# Reading a nanobody interface, mutant by mutant

The target is a *Dyadobacter* protein containing a C-type lysozyme inhibitor domain. Its binding site combines helices, loops and a few strand residues, with aromatic side chains lying beside an acidic patch.

Target sequence: MTARLLAFELTFCIAASLHGCSKNEPAVMCTEEFRSVTLLVPGDSLTTAYTVRLSNSDTIRYSQRWGLGGNHYIVLDDSYQPKLSGGVDNFRFIGTRAGQVVVSEDYVIKADQCHIEKISGKTEL

The binder is a 115-residue nanobody with this starting sequence: QLQLVESGGGLVQAGGSMRLSCAASRNVEEYIVGWHRQAPGKQRELVAKIFGGRFDLADSVKGRFTISRDNTKNTVYLQMNSLKVEDTAVYYCAALKIYDSAGYWGQGTQVTVSS

In silico complex, binder last:
């Protein structure tokens, strides 16, 4: 009995021609939220504010003009998500008045591929 | 050095629409880009910001304004609908990396909403 070469040839040509061998995994669908971790600090405005990533001393400063205003301060937001993606770390928010540290608050923050998320840390003082 | 040039401002009646454009001299994908406004006698305030595919809007403009970007033109847009007299201000485009202390600012474009 002779083999059926025609079936093999058609199968091989179709499989070989469709070199889409990479799986088309669905892109992760992220919400369009610009997520922020904030701290309400009552009283007079802080003269400086910044956040330190404790594992590597990376220092993150946000201008108050880019926040919600008042005494709400950005601890960390989604502009940092790419640097934290897939990880979790400890952060310290430092606030000063007239050169004196008056706020020191610790946060545990993680990021998936879309957003940051606060695991622990105060929302207000 | 990054330069930002706003356009699209002018006079519009209340209830109308207007689109502002912020053309950047180079790619701004690594920046938070935002629209700020300053009404007479008031402090400049953030209206909208965008970073990558994420955006946020001030509560006073939610449902009326949208922010978007066109990376092929290095341009960020503010679409303003259902305009109110209190939206009258100079609108400034700004761009900031989280490590920059000052950021970059455009010259501003006047938006005047008449009743």
């Amino acid at each position: 009995m002779t083999a059926r070469l025609l079936a093999f040839e058609l199968t091989f040509c179709i499989a070989a021609s469709l070199h889409g061998c990479s799986k088309n995994e669905p892109a992760v669908m992220c919400t369009e939220e610009f997520r922020s971790v904030t701290l309400l600090v009552p009283g007079d405005s802080l003269t400086t504010a910044y956040t330190v990533r404790l594992s590597n001393s990376d220092t993150i400063r946000y201008s108050q003009r880019w926040g919600l205003g008042g005494n709400h301060y950005i601890v960390l937001d989604d502009s940092y998500q790419p640097k934290l993606s897939g990880g979790v770390d400890n952060f310290r928010f430092i606030g000063t008045r007239a050169g004196q540290v008056v706020v020191s608050e610790d946060y545990v923050i993680k990021a998936d591929q879309c957003h940051i998320e606060k695991i622990s840390g105060k929302t207000e003082l | 050095q990054l330069q930002l040039v706003e356009s699209g401002g002018g006079l519009v009646q209340a209830g109308g629409s207007m689109r502002l454009s912020c053309a950047a001299s180079r790619n701004v994908e690594e920046y938070i880009v935002g629209w700020h406004r300053q009404a007479p006698g008031k402090q400049r305030e953030l209206v909208a910001k965008i970073f990558g595919g994420r955006f946020d809007l001030a509560d006073s403009v939610k449902g009326r304004f949208t922010i978007s970007r066109d990376n092929t033109k290095n341009t960020v847009y503010l679409q303003m609908n259902s305009l109110k007299v209190e939206d009258t201000a100079v609108y400034y485009c700004a761009a900031l990396k989280i490590y920059d202390s000052a950021g970059y600012w455009g010259q501003g474009t006047q938006v005047t909403v008449s009743s």

All structures and binding effects described here are computed, and none is measured at the bench. Numbering runs sequentially along each chain and follows no antibody convention.

In the starting model, target W66 is surrounded by binder I32, H36, L46, K49, A94 and L96. CDR2 covers target F34 and the acidic E32, E33 and D78, while CDR3 reaches target I60, Y62, Y80 and K83. Each mutant is compared with the working design, the best sequence up to that point.

## L96->F

With L96->F in CDR3, predicted binding is much weaker. The leucine rests against target W66, whereas the mutant cannot be placed reliably on the target. A rigid ring may be hard to accommodate among these particular binder neighbours, though there are no new contacts to confirm this.

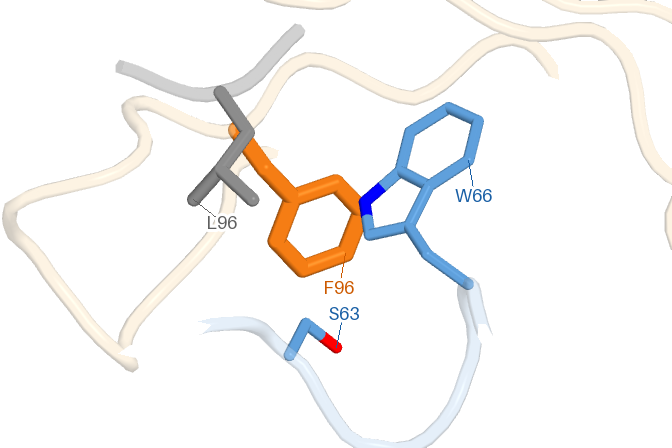
L96->F near target S63 and W66, with the old side chain in gray, the new one in orange and target residues in blue. In every panel, a dashed line is a polar contact in that particular model; a bond that most other predictions lack is treated as absent in the text.

## A94->I

A94->I, at the base of CDR3, is expected to reduce affinity. Alanine lies directly against target W66, and the isoleucine mutant has no dependable binding geometry. The likely reading is that this spot has room for a methyl group but not a branched side chain.

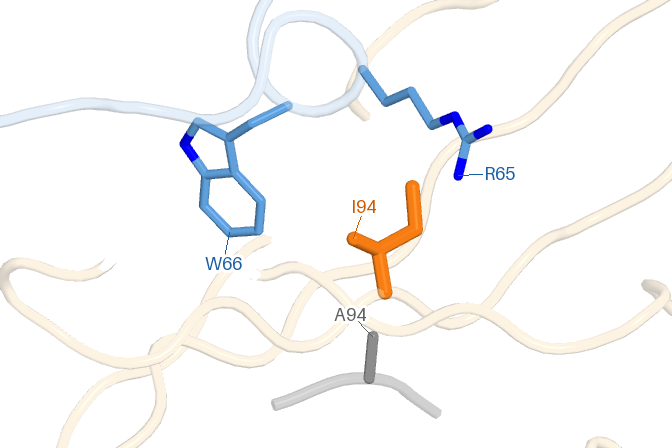
A94->I beside target R65 and W66.

## F51->H

The modelled interface deteriorates sharply with F51->H in CDR2. Phenylalanine spans target F34, D78, S79 and P82; with histidine, the complex becomes uncertain. Histidine keeps a ring, but a smaller, more polar one, probably a poor partner for the nonpolar faces of target F34 and P82.

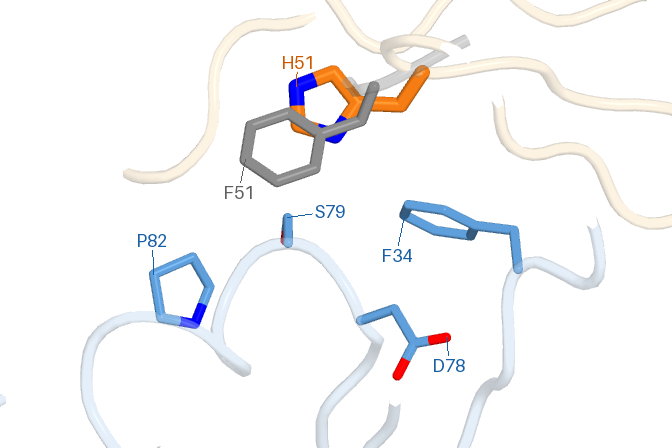
F51->H among target F34, D78, S79 and P82.

## R54->L

Predicted affinity decreases steeply with R54->L in CDR2. Arginine lies along target E32, E33 and F34, forms a salt bridge with D78, and hydrogen-bonds to Q81 and the C114 backbone. The mutant finds no convincing placement, plausibly because leucine offers this acidic patch neither charge nor side-chain hydrogen bonds.

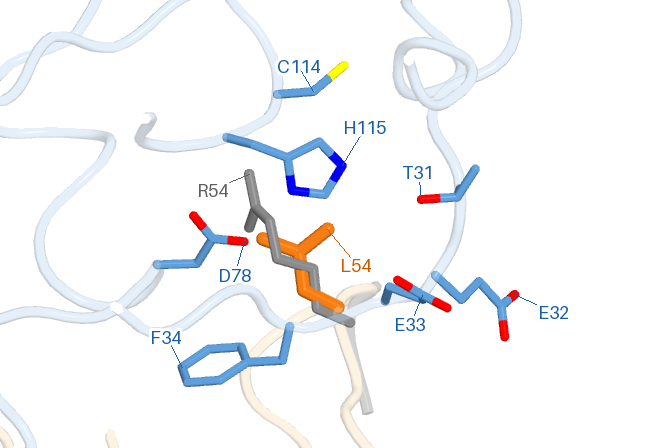
R54->L with target E32, E33, F34, D78 and C114.

## F55->T

F55->T in CDR2 gives weaker predicted binding. Phenylalanine leans on target E32, and their backbones share a hydrogen bond. Threonine could in principle keep that bond, so losing the ring's contact may be what matters, but the mutant's position is too uncertain to tell.

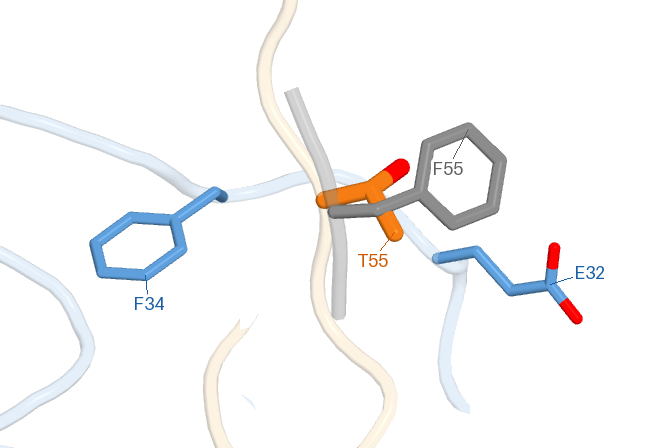
F55->T next to target E32 and F34.

## V33->M

V33->M in CDR1 is expected to enhance affinity, and it enters the working design. Valine and methionine both only graze target W66, so their own contacts do not explain the gain. Elsewhere, binder R54 picks up contact with target H115, which may reflect a small adjustment in how the loops sit.

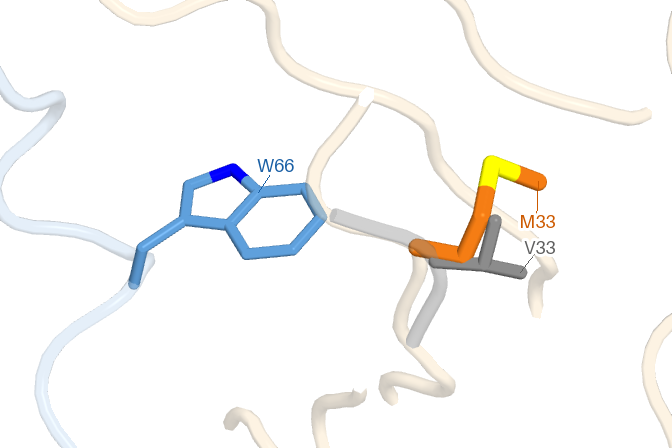
V33->M near target W66.

## F51->K, L57->Y and Y99->D

Combining F51->K and L57->Y in CDR2 with Y99->D in CDR3 makes predicted binding far weaker. In the working design, F51 meets target F34, S79 and P82, and binder L57 brushes target L68. Binder Y99 touches target K83 and hydrogen-bonds to D58.

The mutant yields no trustworthy complex. Putting a charge at position 51 is a reasonable suspect, given the histidine result, but the three effects cannot be separated.

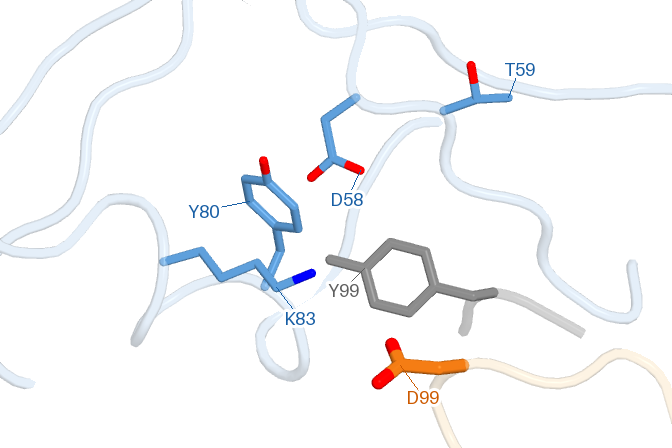
Y99->D with target D58, T59, Y80 and K83.

## L96->F, Y99->D and G103->N

With L96->F, Y99->D and G103->N together in CDR3, predicted affinity increases greatly, and all three are carried forward. Where leucine touched only target W66, F96 also reaches Y62 and S63. Binder D99 gives up tyrosine's hydrogen bond to target D58 and forms a salt bridge with K83. Binder N103 hydrogen-bonds to target S63 and W66, where glycine had no consistent contact. A backbone hydrogen bond between binder I98 and target R61 is lost.

No single mutation can take the credit. L96->F alone was strongly unfavourable in the starting sequence, so its effect appears to depend on its company, which now includes binder M33, D99 and N103.

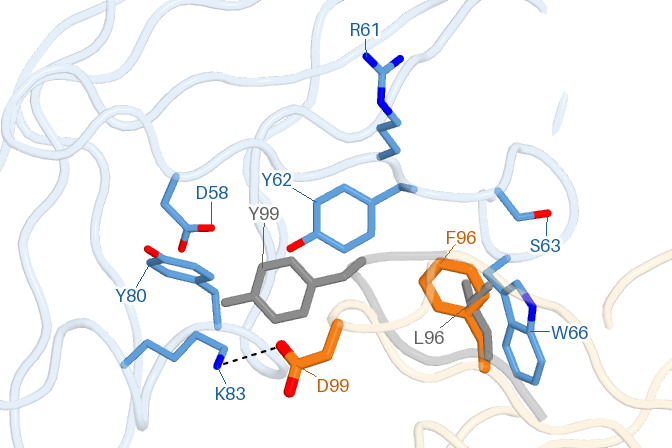
L96->F and Y99->D with target D58, Y62, S63, W66 and K83.

## F51->A

F51->A is expected to reduce affinity severely. It removes the CDR2 ring that covers target F34, D78, S79 and P82, leaving the binder without a well-defined placement. The remodelled CDR3 apparently cannot make up for that lost surface.

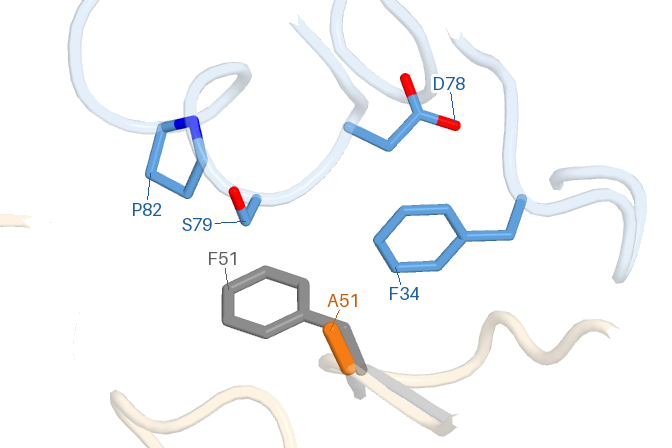
F51->A facing target F34, D78, S79 and P82.

## I32->L

The modelled interface improves with I32->L in CDR1, which joins the working design. Leucine keeps isoleucine's contacts with target F34 and W66 but lets go of S79. In CDR3, S101 now meets target R61 and hydrogen-bonds to its backbone, while binder F96 and N103 lose their contacts with target S63. Moving the side-chain branch outward may suit the space beside the two aromatics and let CDR3 settle differently.

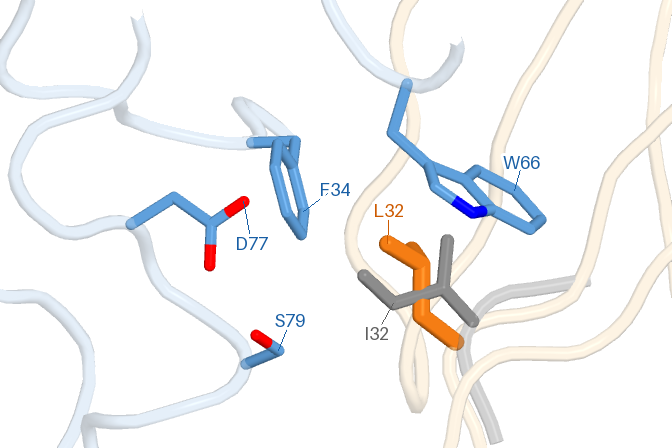
I32->L among target F34, W66, D77 and S79.

## R54->K

R54->K leaves predicted affinity essentially unchanged, so arginine stays. Lysine preserves the contacts with target E32, E33, F34, D78 and H115, along with the hydrogen bond to the C114 backbone. It loses the bond to target Q81 but makes a salt bridge with D78, which arginine lacks in the current working design. Either long, positive side chain seems to suit this patch.

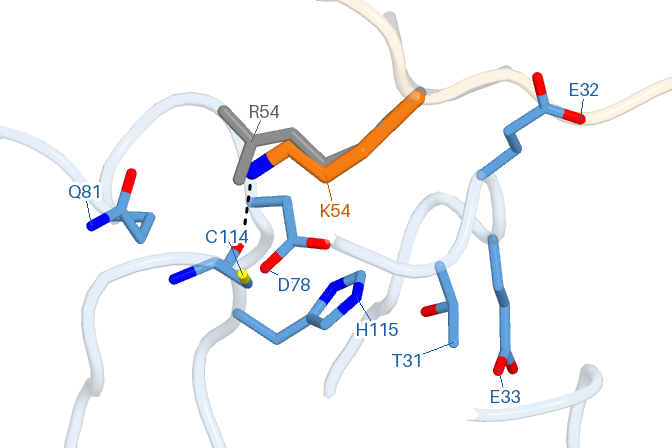
R54->K with target E32, E33, D78, Q81, C114 and H115.

## G53->H

Predicted binding is about the same with G53->H in CDR2, and the mutation is not kept. Histidine, like glycine, makes only glancing contact with target E32, suggesting that the added ring stays largely outside the interface.

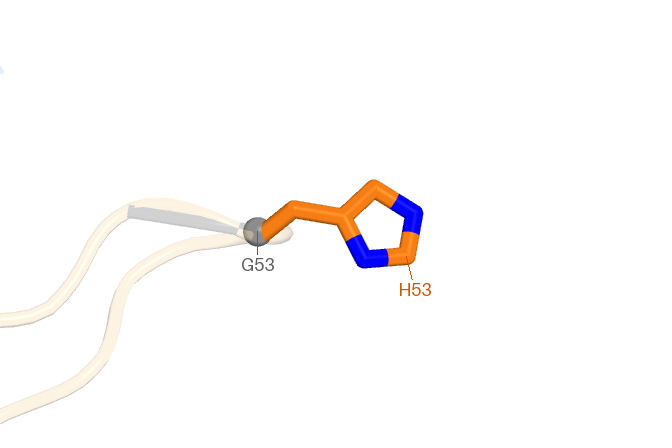
G53->H, with no target residue close enough to be drawn.

## L32->W

L32->W in CDR1 causes a large decrease in predicted affinity. Leucine fits against target F34 and W66, whereas no reliable arrangement emerges for tryptophan. Since both leucine and isoleucine are accommodated, the indole is probably too bulky for the space.

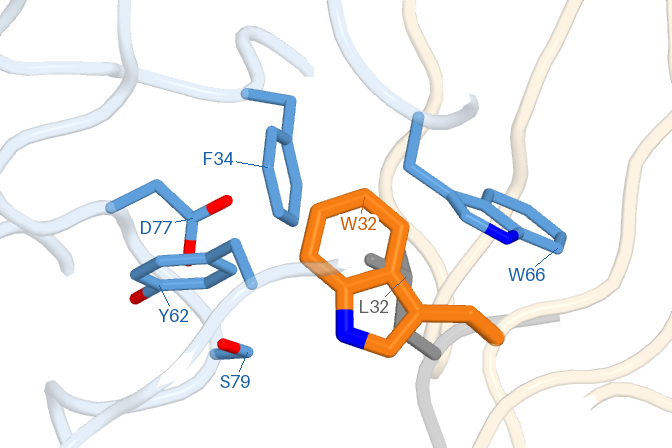
L32->W near target F34, Y62, W66 and S79.

## G53->N, D56->V and I98->L

The modelled interface holds roughly level with G53->N and D56->V in CDR2 plus I98->L in CDR3, and none is retained. Position 53 still only skims target E32. Valine sits more firmly against target F34 and L68 than aspartate did, and binder L98 keeps isoleucine's contacts with target I60, Y62 and Y80.

Elsewhere, binder F96 and N103 regain target S63, and binder R44 is no longer close to the like-charged target R65, but binder S101 loses its packing against target R61. These changes may offset one another, or each may matter little.

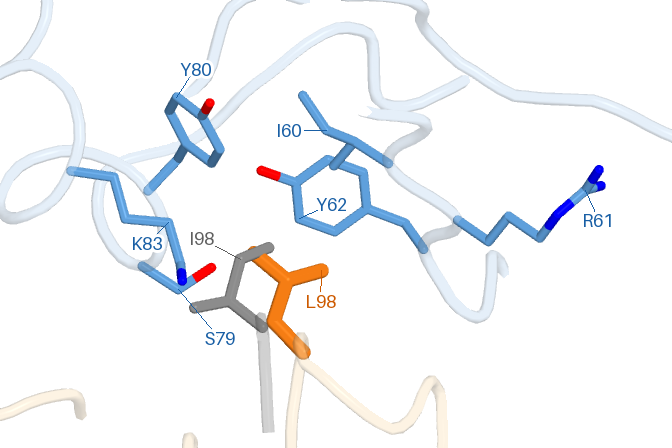
I98->L with target I60, R61, Y62 and Y80.

## L32->I, R54->K and F55->T

Together, L32->I in CDR1 and R54->K and F55->T in CDR2 are expected to reduce affinity. Isoleucine again touches target S79, and the CDR3 contacts with target S63 return while packing against R61 is lost. Lysine drops the hydrogen bond to target Q81, this time without a salt bridge to D78. Threonine keeps the backbone hydrogen bonds to target E32 and F34 but lacks the ring's contact with E32.

The earlier single mutants favour leucine at 32 and phenylalanine at 55, making those positions the likelier sources of the loss, although this mutant cannot apportion it.

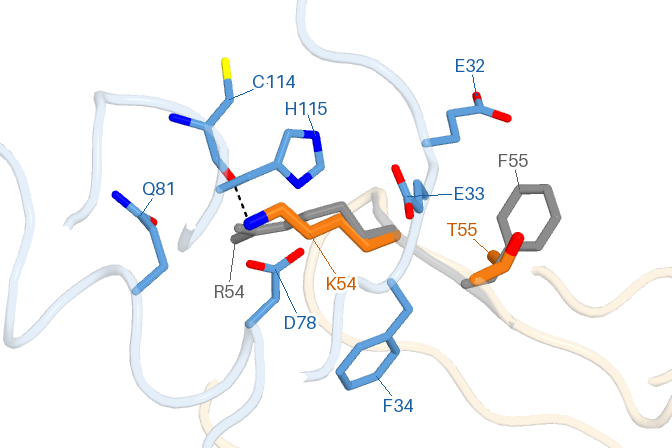
R54->K and F55->T with target E32, F34, D78, Q81 and C114.

## R54->F

Predicted binding weakens with R54->F. The ring keeps contact with target E32, F34 and H115 and also lies against C30, T31 and C114. However, it leaves target E33 and D78, and the hydrogen bonds to Q81 and the C114 backbone disappear. Nonpolar contact seems an inadequate substitute for what arginine or lysine supplies.

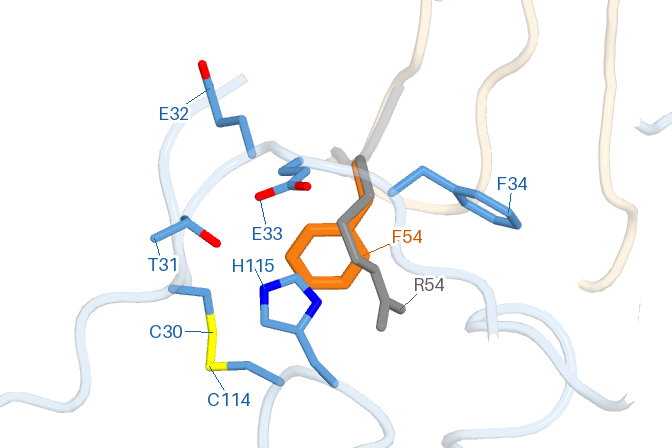
R54->F among target C30, T31, E32, F34, C114 and H115.

## M33->V, K49->Y and A95->I

With M33->V, K49->Y and A95->I, one in each CDR, the modelled interface deteriorates badly. Binder M33 and A95 lie at the fringe of target W66, while binder K49 contacts target F34 and W66 and hydrogen-bonds to the latter's backbone. The mutant's binding mode is unresolved. Tyrosine may crowd the aromatics, and restoring valine undoes an earlier gain, but added bulk at 95 could contribute too.

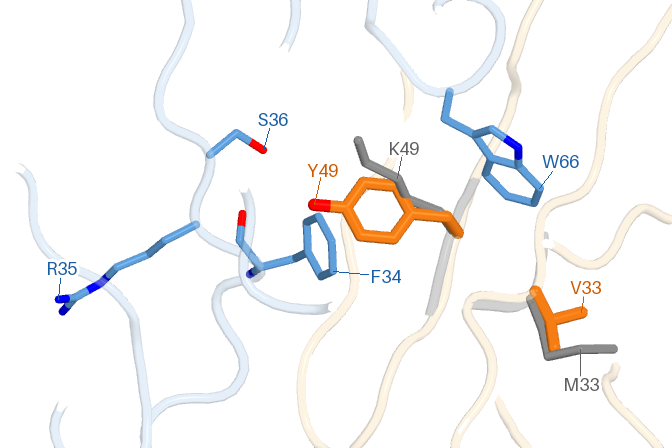
K49->Y and M33->V laid onto the working design's pose, with target F34, R35, S36 and W66.

## K49->L

Predicted affinity decreases with K49->L in CDR2. Leucine maintains contact with target F34 and W66 but cannot hydrogen-bond to the W66 backbone. Binder R54 gains a salt bridge with target D78, apparently not enough to compensate. This suggests that lysine's amino group matters as well as its hydrocarbon stem.

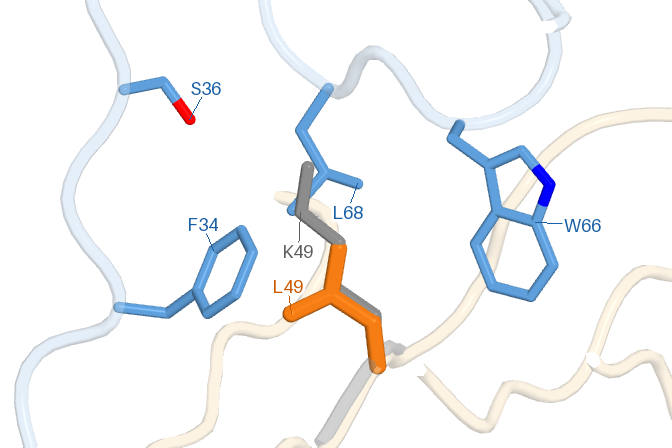
K49->L beside target F34, S36, W66 and L68.

## The design with I32->L, V33->M, L96->F, Y99->D and G103->N

The best design of the series carries these five mutations. Its interface is modelled with confidence, and its predicted binding is much stronger than that of the starting nanobody.

Final sequence: QLQLVESGGGLVQAGGSMRLSCAASRNVEEYLMGWHRQAPGKQRELVAKIFGGRFDLADSVKGRFTISRDNTKNTVYLQMNSLKVEDTAVYYCAAFKIDDSANYWGQGTQVTVSS

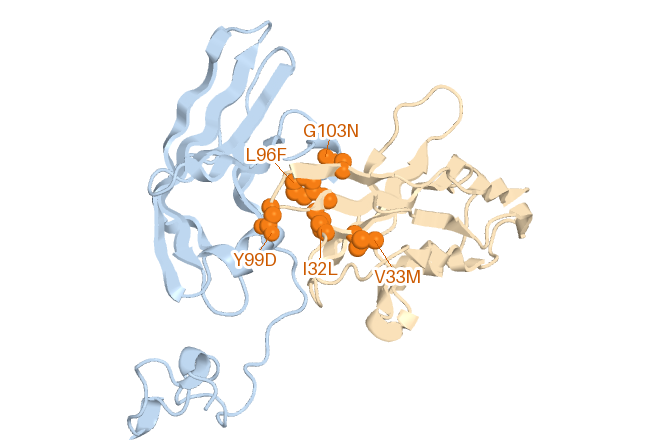
The whole final complex, with the target in pale blue, the binder in pale orange and side chains that differ from the start as orange spheres.

## What this target wants from a binder

The predictions favour a closely fitted, largely nonpolar surface around target F34 and W66. On the binder, that means leucine at 32, phenylalanine at 51 and a small alanine at 94, with lysine at 49 adding a hydrogen bond to the target backbone. At the acidic patch they favour arginine or lysine at binder position 54, next to a phenylalanine at 55 that covers target E32.

In CDR3, the preferred combination is F96, D99 and N103, taken as a set: a ring against target Y62 and W66, a negative charge opposite K83, and a hydrogen-bonding amide beside W66. Methionine at binder position 33 also helps, probably indirectly, while position 53 appears permissive.

The changes to avoid, on these predictions, are extra bulk at binder positions 32 and 94, small or polar replacements for the rings at 51 and 55, and nonpolar side chains at 49 and 54, which can touch the target but cannot supply the hydrogen bonds.